User: The site on this putative chorismate mutase from Nocardiaceae mixes nonpolar side chains with charged ones and exposed backbone. How can a small helical binder cover the greasy parts while satisfying the polar groups it pulls out of water?

Target: MSQDSDQRYNDALHTAASEAKSEGHRAAGEQKLTELRRELDGIDEVLRAAIRDRIDVCVRVAHVKREHAIPMMQPGRVGLVTERAREFASANGLSPDFLEDLYRSMIAEACRVEDLIIDSPQPNPASMVNGRGER

Starting binder: GLQAFNRQVDDFLRRLAEEAGVSDAEIREAFRKGVREMREQAREVYASGDPQEIRDFLLANEIYFLGRVDSAAEKRVVEESFAEFRAQ

Predicted structure:
């Protein structure tokens, strides 16, 4: 039907206007997301640094344990840390199970690192000469 | 108590060996230090009878073994075994 060309023209104008509105809305939303992702990136940087620093302390703990023949596993400390994680989560609107699981993962890695240090030979003195603070 | 815990540790290691597809000897060697420390600490913990100490002890050791296995099936063995330890 020849009237179909009039409908196709009107449909094309409607579609173009709808696409332009959707594009403007999407661009504004993408800008907002970009700003929020920058905030997350900053938080993630702090998180990564804190995890590194936590492991660095666990390394120092492992050396103390090795020197004084203290067992690597300290169940009372593990219980305390996981309980504190749950308490913090409850007080701050986080899932207690989530934060406990996060700390369980960090403790597992700390245990792995401590075991390697307690059972390993002393570091090569040449590696300490550089003074880089590789901890 | 302690004797039940030690039998359950033997069962745990056997199940872990089956899931990992290795011999009992291979699993015991891979975990020799961790199991030795666990059994040594268990003597004092179970002798104390303190529910908090037992709970902390089992949690710490479950975390240790979960960090040392790779597959989801092996992790399930760890979780199930430690749930059984807690049920005692």

Reply: The structures and binding effects discussed here are all computed, not measured. The 88-residue binder uses its third helix to cover target residues including Met73, Pro75, Val78 and Ile107. Its second and third helices also reach the target's acidic Asp119 and Asp115. This sequence is the first working design, and each variant is built from and compared with the best so far.

User: Binder Lys33 pairs with target Asp119, Ile63 rests on target Arg104, Ile107 and Ala108, and Tyr64 covers target Met72 and Met73. What do K33M, I63M and Y64L do together?

Reply: The variant is far less likely to bind, by the model, and has no reliable placement. Losing a salt bridge and an aromatic surface could both matter, but the replacements cannot be judged separately.

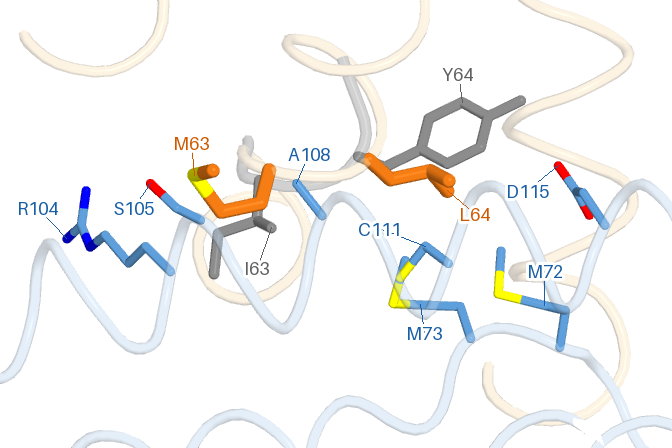
I63M and Y64L are overlaid on the earlier pose near target Met72, Met73 and Arg104, with old side chains gray, new ones orange and target residues blue. Throughout, dashed lines are the polar contacts of just the one model drawn; a bond that most other predictions lack is treated as absent in the text.

User: Binder Gly67, in the third helix, only grazes target Ala108. What about G67V?

Reply: It is far inferior by the score, with no dependable complex. The helices probably approach too closely here to admit a branched side chain.

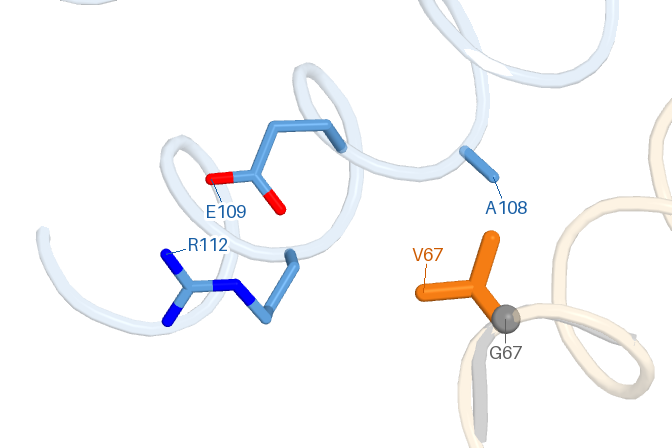
G67V is overlaid on the earlier pose beside target Ala108, Glu109 and Arg112.

User: In that helix, Arg55 has no lasting target contact, Asp56 lies against target Pro75, and Phe57 brushes it. How do R55K, D56N and F57H fare?

Reply: This variant is superior by the score and becomes the working design. The contacts are essentially unchanged, so they do not explain the gain or single out a replacement.

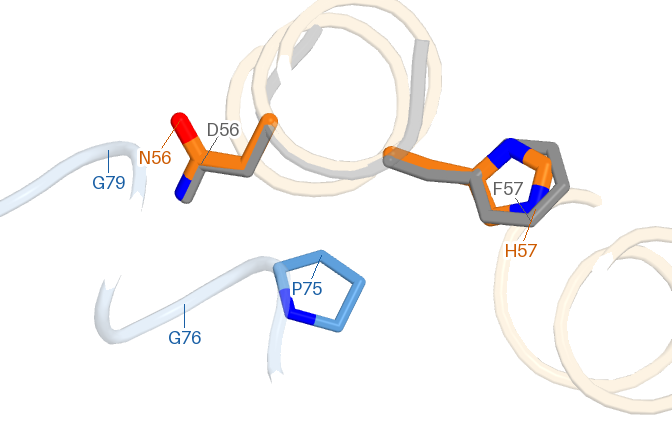
D56N and F57H appear with target Pro75, Gly76 and Gly79.

User: What does I63Y do to the binder isoleucine that sits on target Arg104, Ile107 and Ala108?

Reply: By the model, the variant is less likely to bind. The tyrosine touches target Val78, Arg104 and Ile107 and hydrogen-bonds to target Glu100, while binder Leu66 and Glu79 gain contacts with that arginine. The Ala108 contact disappears, suggesting that the ring buys its new interactions at the cost of a snug fit.

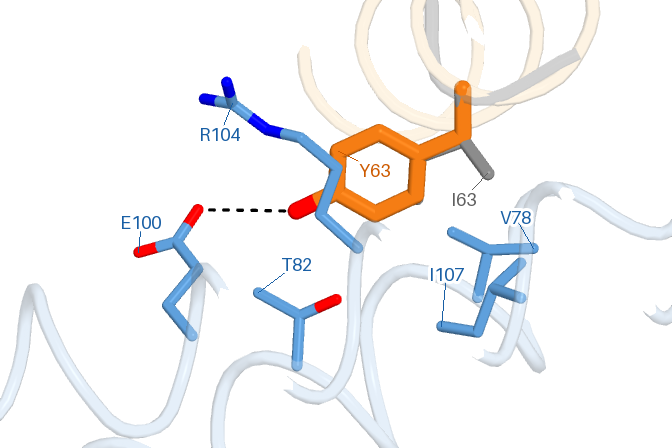
I63Y is shown near target Val78, Glu100, Arg104 and Ile107, with the old binder overlaid on the new pose.

User: Binder Arg68, in the third helix, meets three target residues: Asp115 by a salt bridge, Cys111 by a backbone hydrogen bond, and Arg112 by packing. What follows from R68E?

Reply: The result is far inferior by the score, and its position on the target is uncertain. Reversing the charge probably turns attraction to Asp115 into repulsion.

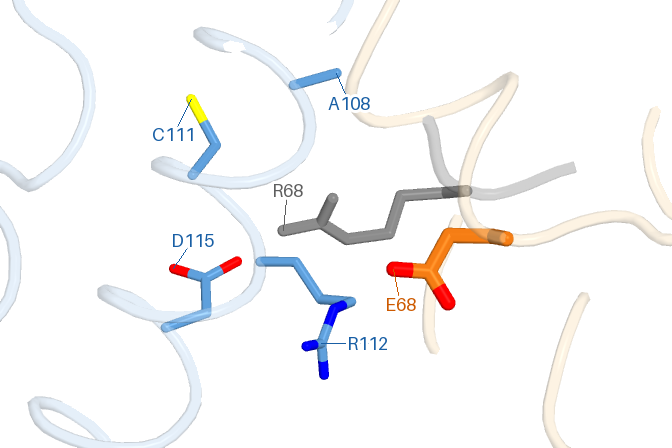
R68E is overlaid on the earlier pose near target Cys111, Arg112 and Asp115.

User: From the second helix, binder Gln41 hydrogen-bonds to the backbone of target Met73 and touches target Pro75. And Q41K?

Reply: Binding is less likely, by the model. Lysine holds neither contact. Glutamine's neutral amide seems better matched to this backbone than a longer, charged chain that favors water.

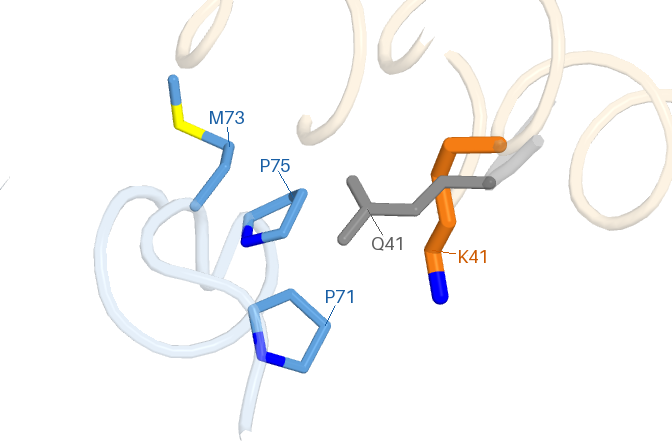
Q41K appears with target Pro71, Met73 and Pro75.

User: Binder Lys33 pairs with target Asp119, Glu37 leans on target Pro71, and Ala60 nestles among target Met73, Pro75 and Val78. What of K33D, E37R and A60G?

Reply: By the score this combination is far inferior, and no trustworthy arrangement emerges. Aspartate may repel Asp119, and glycine gives up a packing methyl group while loosening the helix, but the share of each replacement is unknown.

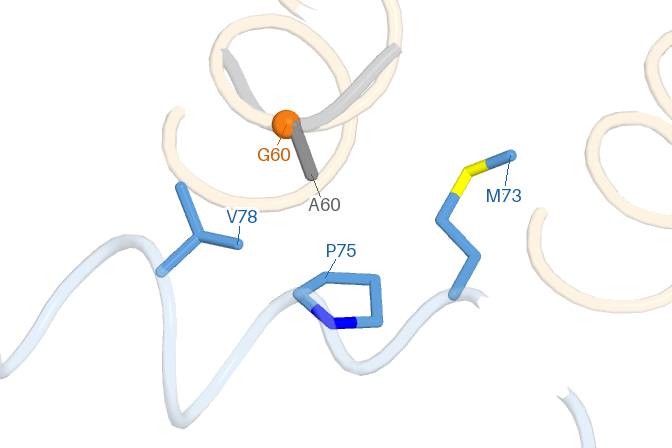
A60G is overlaid on the earlier pose among target Met73, Pro75 and Val78.

User: What if A60L alone enlarges that alanine, against the same three target residues?

Reply: The variant is far less likely to bind, by the model, which cannot place it with confidence. The hollow apparently has room for a methyl group but not for leucine, however suitable its greasy character.

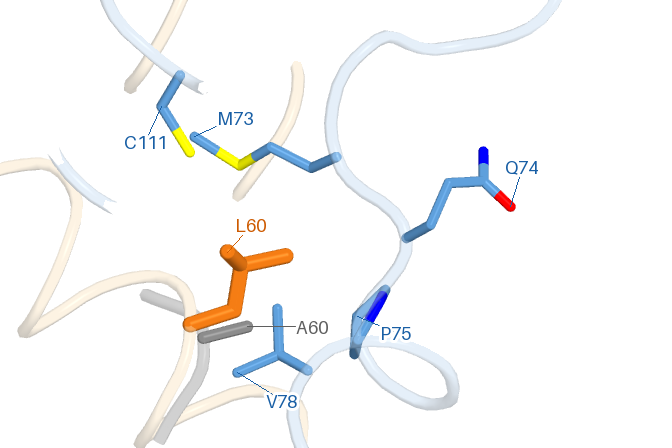
A60L is shown with target Met73, Pro75, Val78 and Cys111.

User: Next door, binder Leu59 lies on target Val78 and Thr82. How does L59I compare?

Reply: It is inferior by the score. Isoleucine only skims target Val78 and Arg104 and loses Thr82. Branching next to the backbone probably leaves less of the side chain within reach of this surface.

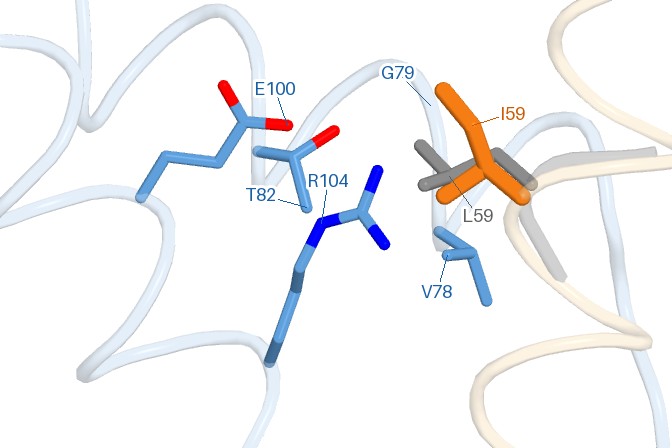
L59I appears near target Val78, Thr82 and Arg104.

User: Binder Lys33 still forms its salt bridge with target Asp119. What happens with K33R?

Reply: This variant is far more likely to bind, by the model, and is the new working design. Arginine bridges both target Asp115 and Asp119 and rests against target Ile118. Binder Glu37 also gains a hydrogen bond to the backbone of target Met72, and binder Tyr64 reaches Asp115. The broad guanidinium group probably spans two acids more readily than lysine's single amine.

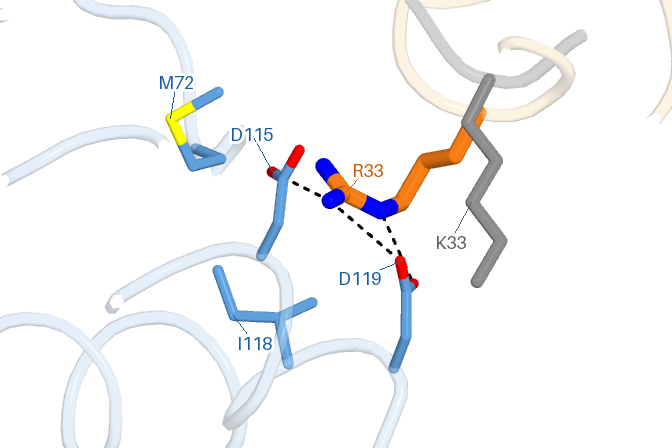
K33R is shown with target Asp115, Ile118 and Asp119.

User: Binder Arg68 also pairs with target Asp115. What does R68M do?

Reply: By the score, it is inferior. Methionine lies against target Arg112 and Asp115 without a salt bridge. Other contacts shift, with target Met73 leaving binder Ala60 and meeting binder Glu37 and Asn61. Packing seems an incomplete substitute for positive charge, though a neutral chain avoids the repulsion expected of glutamate.

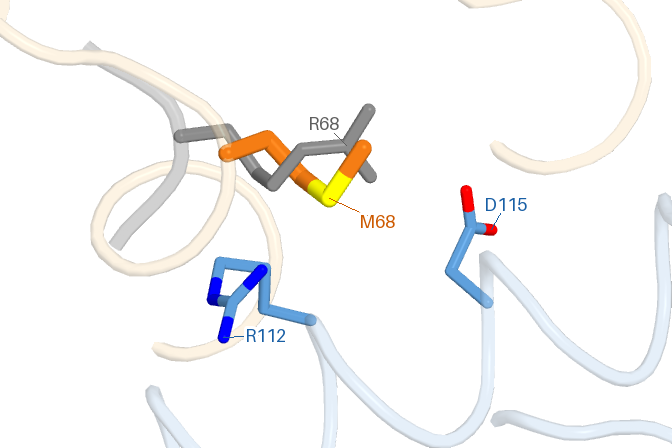
R68M appears beside target Arg112 and Asp115.

User: Binder Asn61, in the third helix, has only glancing contact with target Met73. What about N61W?

Reply: The variant is superior by the score, so Trp61 joins the working design. Its ring settles against Met73, and the likely benefit is a broad aromatic face covering the methionine's nonpolar, polarizable side chain.

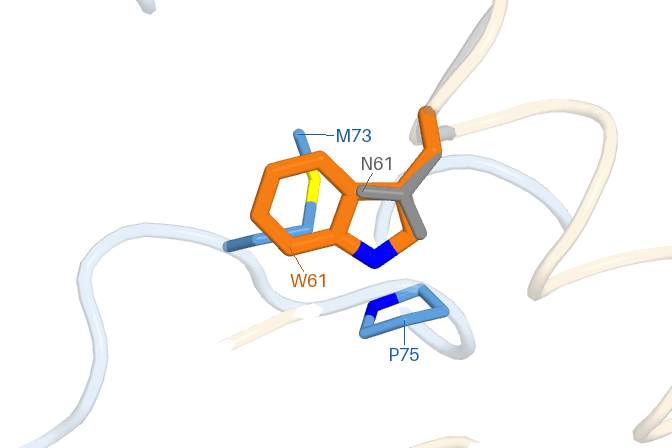
N61W is shown with target Met73 and Pro75.

User: Binder Arg33 holds the target's two aspartates and Ile118, Gln41 meets target Met73 and Pro75, and Ile63 covers target Arg104, Ile107 and Ala108. How do R33H, Q41Y and I63V fare?

Reply: Together they make binding far less likely, by the model. Histidine touches Asp119 without either salt bridge, tyrosine keeps Pro75 but lacks the backbone hydrogen bond, and valine retains isoleucine's partners. Binder Tyr64 also loses target Cys111 and Asp115. The missing polar bonds are a plausible cause, though no replacement is isolated.

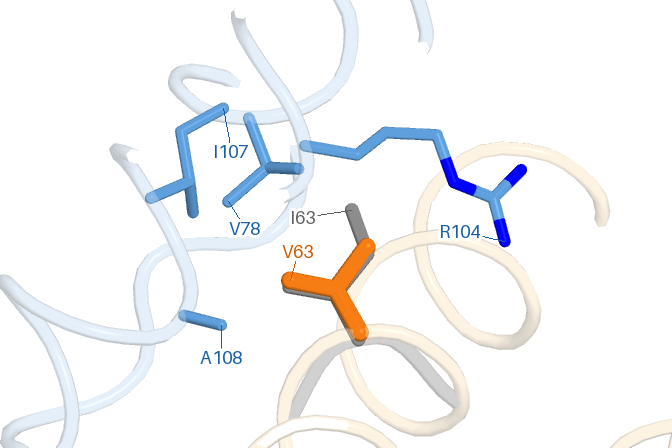
I63V appears with target Arg104, Ile107 and Ala108.

User: Binder Ala30 has no regular target partner, Gln41 bonds to the backbone of target Met73, and Glu62 just reaches target Arg104. What comes of A30F, Q41L and E62R?

Reply: This set is far inferior by the score. Phenylalanine finds no lasting contact, leucine touches target Pro75 without the hydrogen bond, and the new arginine sits near Arg104. Binder Arg68 also loses its packing against target Asp115. Charge repulsion and the lost hydrogen bond may both contribute.

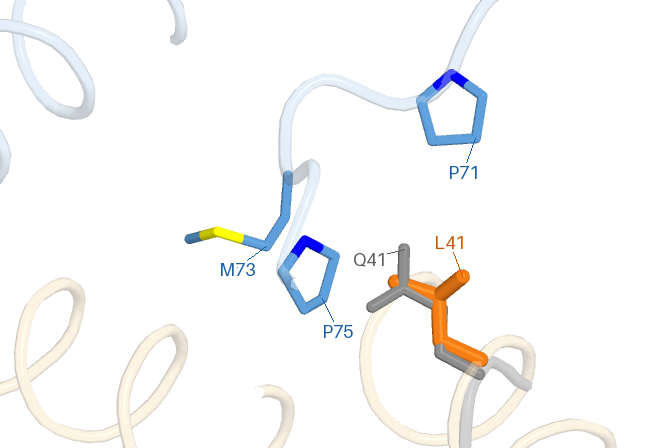
Q41L is shown near target Pro71, Met73 and Pro75.

User: What about R33P alone, where the binder's arginine engages target Asp115, Ile118 and Asp119?

Reply: It is less likely to bind, by the model. Proline scarcely reaches Asp119, and binder Tyr64 loses target Cys111 and Asp115. The absent salt bridges probably matter, and proline may also strain the second helix.

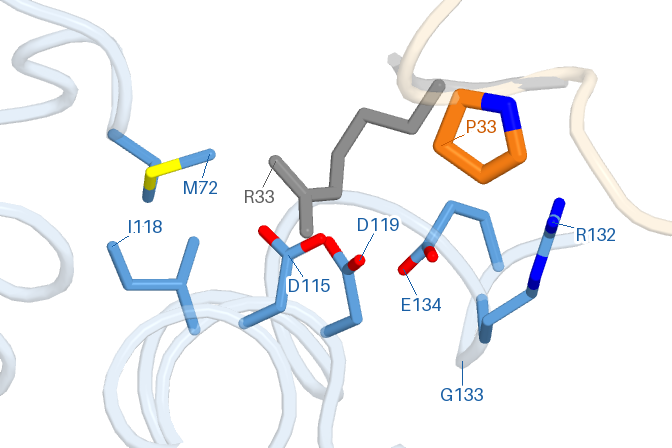
R33P appears with target Asp115, Ile118 and Asp119.

User: And L59M, at the binder leucine resting on target Val78 and Thr82?

Reply: The two are about level by the score, and the working design keeps leucine. Methionine maintains both contacts. Like leucine and unlike isoleucine, it has no branch at its first side-chain carbon, which may let it reach the same surface.

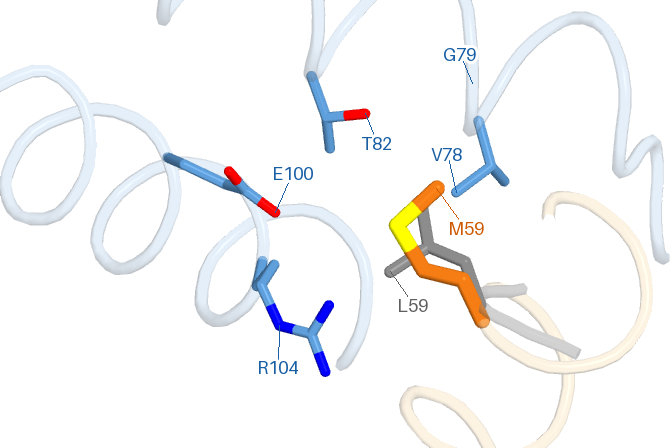
L59M is shown beside target Val78 and Thr82.

User: Binder Glu29 has no persistent target contact, Arg33 bridges the two target aspartates, and Glu37 touches target Pro71 while bonding to the backbone of target Met72 and Met73. What do E29Y, R33H and E37D do?

Reply: By the model, this variant is less likely to bind. Neither tyrosine nor aspartate holds a contact, histidine only brushes target Arg135, and binder Tyr64 loses target Cys111. The shorter side chains at 33 and 37 probably fall short of their former partners, but their effects cannot be separated.

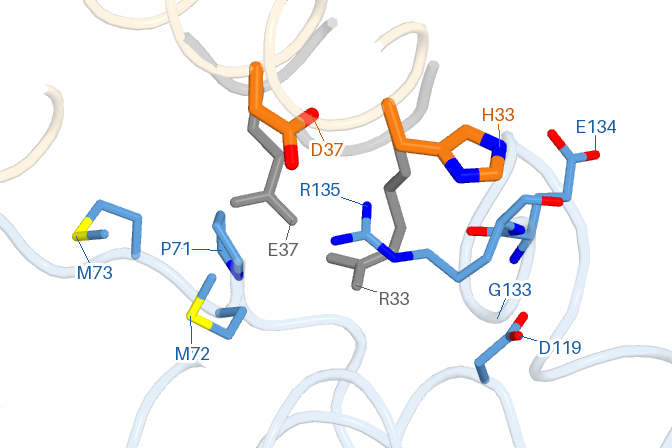
R33H and E37D appear with target Pro71, Met72, Met73, Asp119 and Arg135.

User: Which design comes out best overall, and what does this target want from a binder?

Reply: The best carries K33R, R55K, D56N, F57H and N61W. It is far superior to the start by the score, and its interface is predicted with confidence.

Final binder: GLQAFNRQVDDFLRRLAEEAGVSDAEIREAFRRGVREMREQAREVYASGDPQEIKNHLLAWEIYFLGRVDSAAEKRVVEESFAEFRAQ

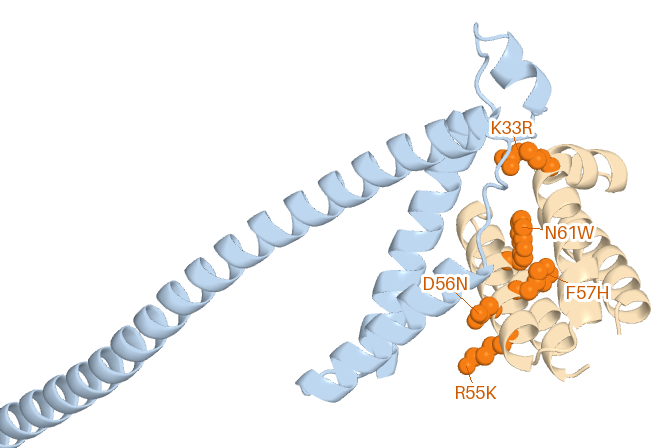
The final complex shows the target in pale blue and the binder in pale orange, with side chains that differ from the start as orange spheres.

The predictions favor a closely fitted, largely nonpolar face on the binder's third helix. Small Ala60 sits among target Met73, Pro75 and Val78, leucine or methionine at 59 reaches target Val78 and Thr82, and Ile63 covers target Arg104, Ile107 and Ala108. The binder's aromatic Trp61 and Tyr64 both meet target Met73, with the tyrosine also hydrogen-bonding to target Asp115.

Around that face, they favor binder arginines at 33 and 68 opposite the acidic patch of target Asp115 and Asp119. Binder Glu37 and Gln41 supply polar groups long enough to reach the target's loop backbone at Met72 and Met73. The evidence for Glu37 and Tyr64 is less direct, since neither is replaced alone.

The predictions disfavor added bulk at binder positions 60 and 67, tyrosine at 63, isoleucine at 59, loss of the amide at 41, and removal or reversal of the positive charge at 33 or 68.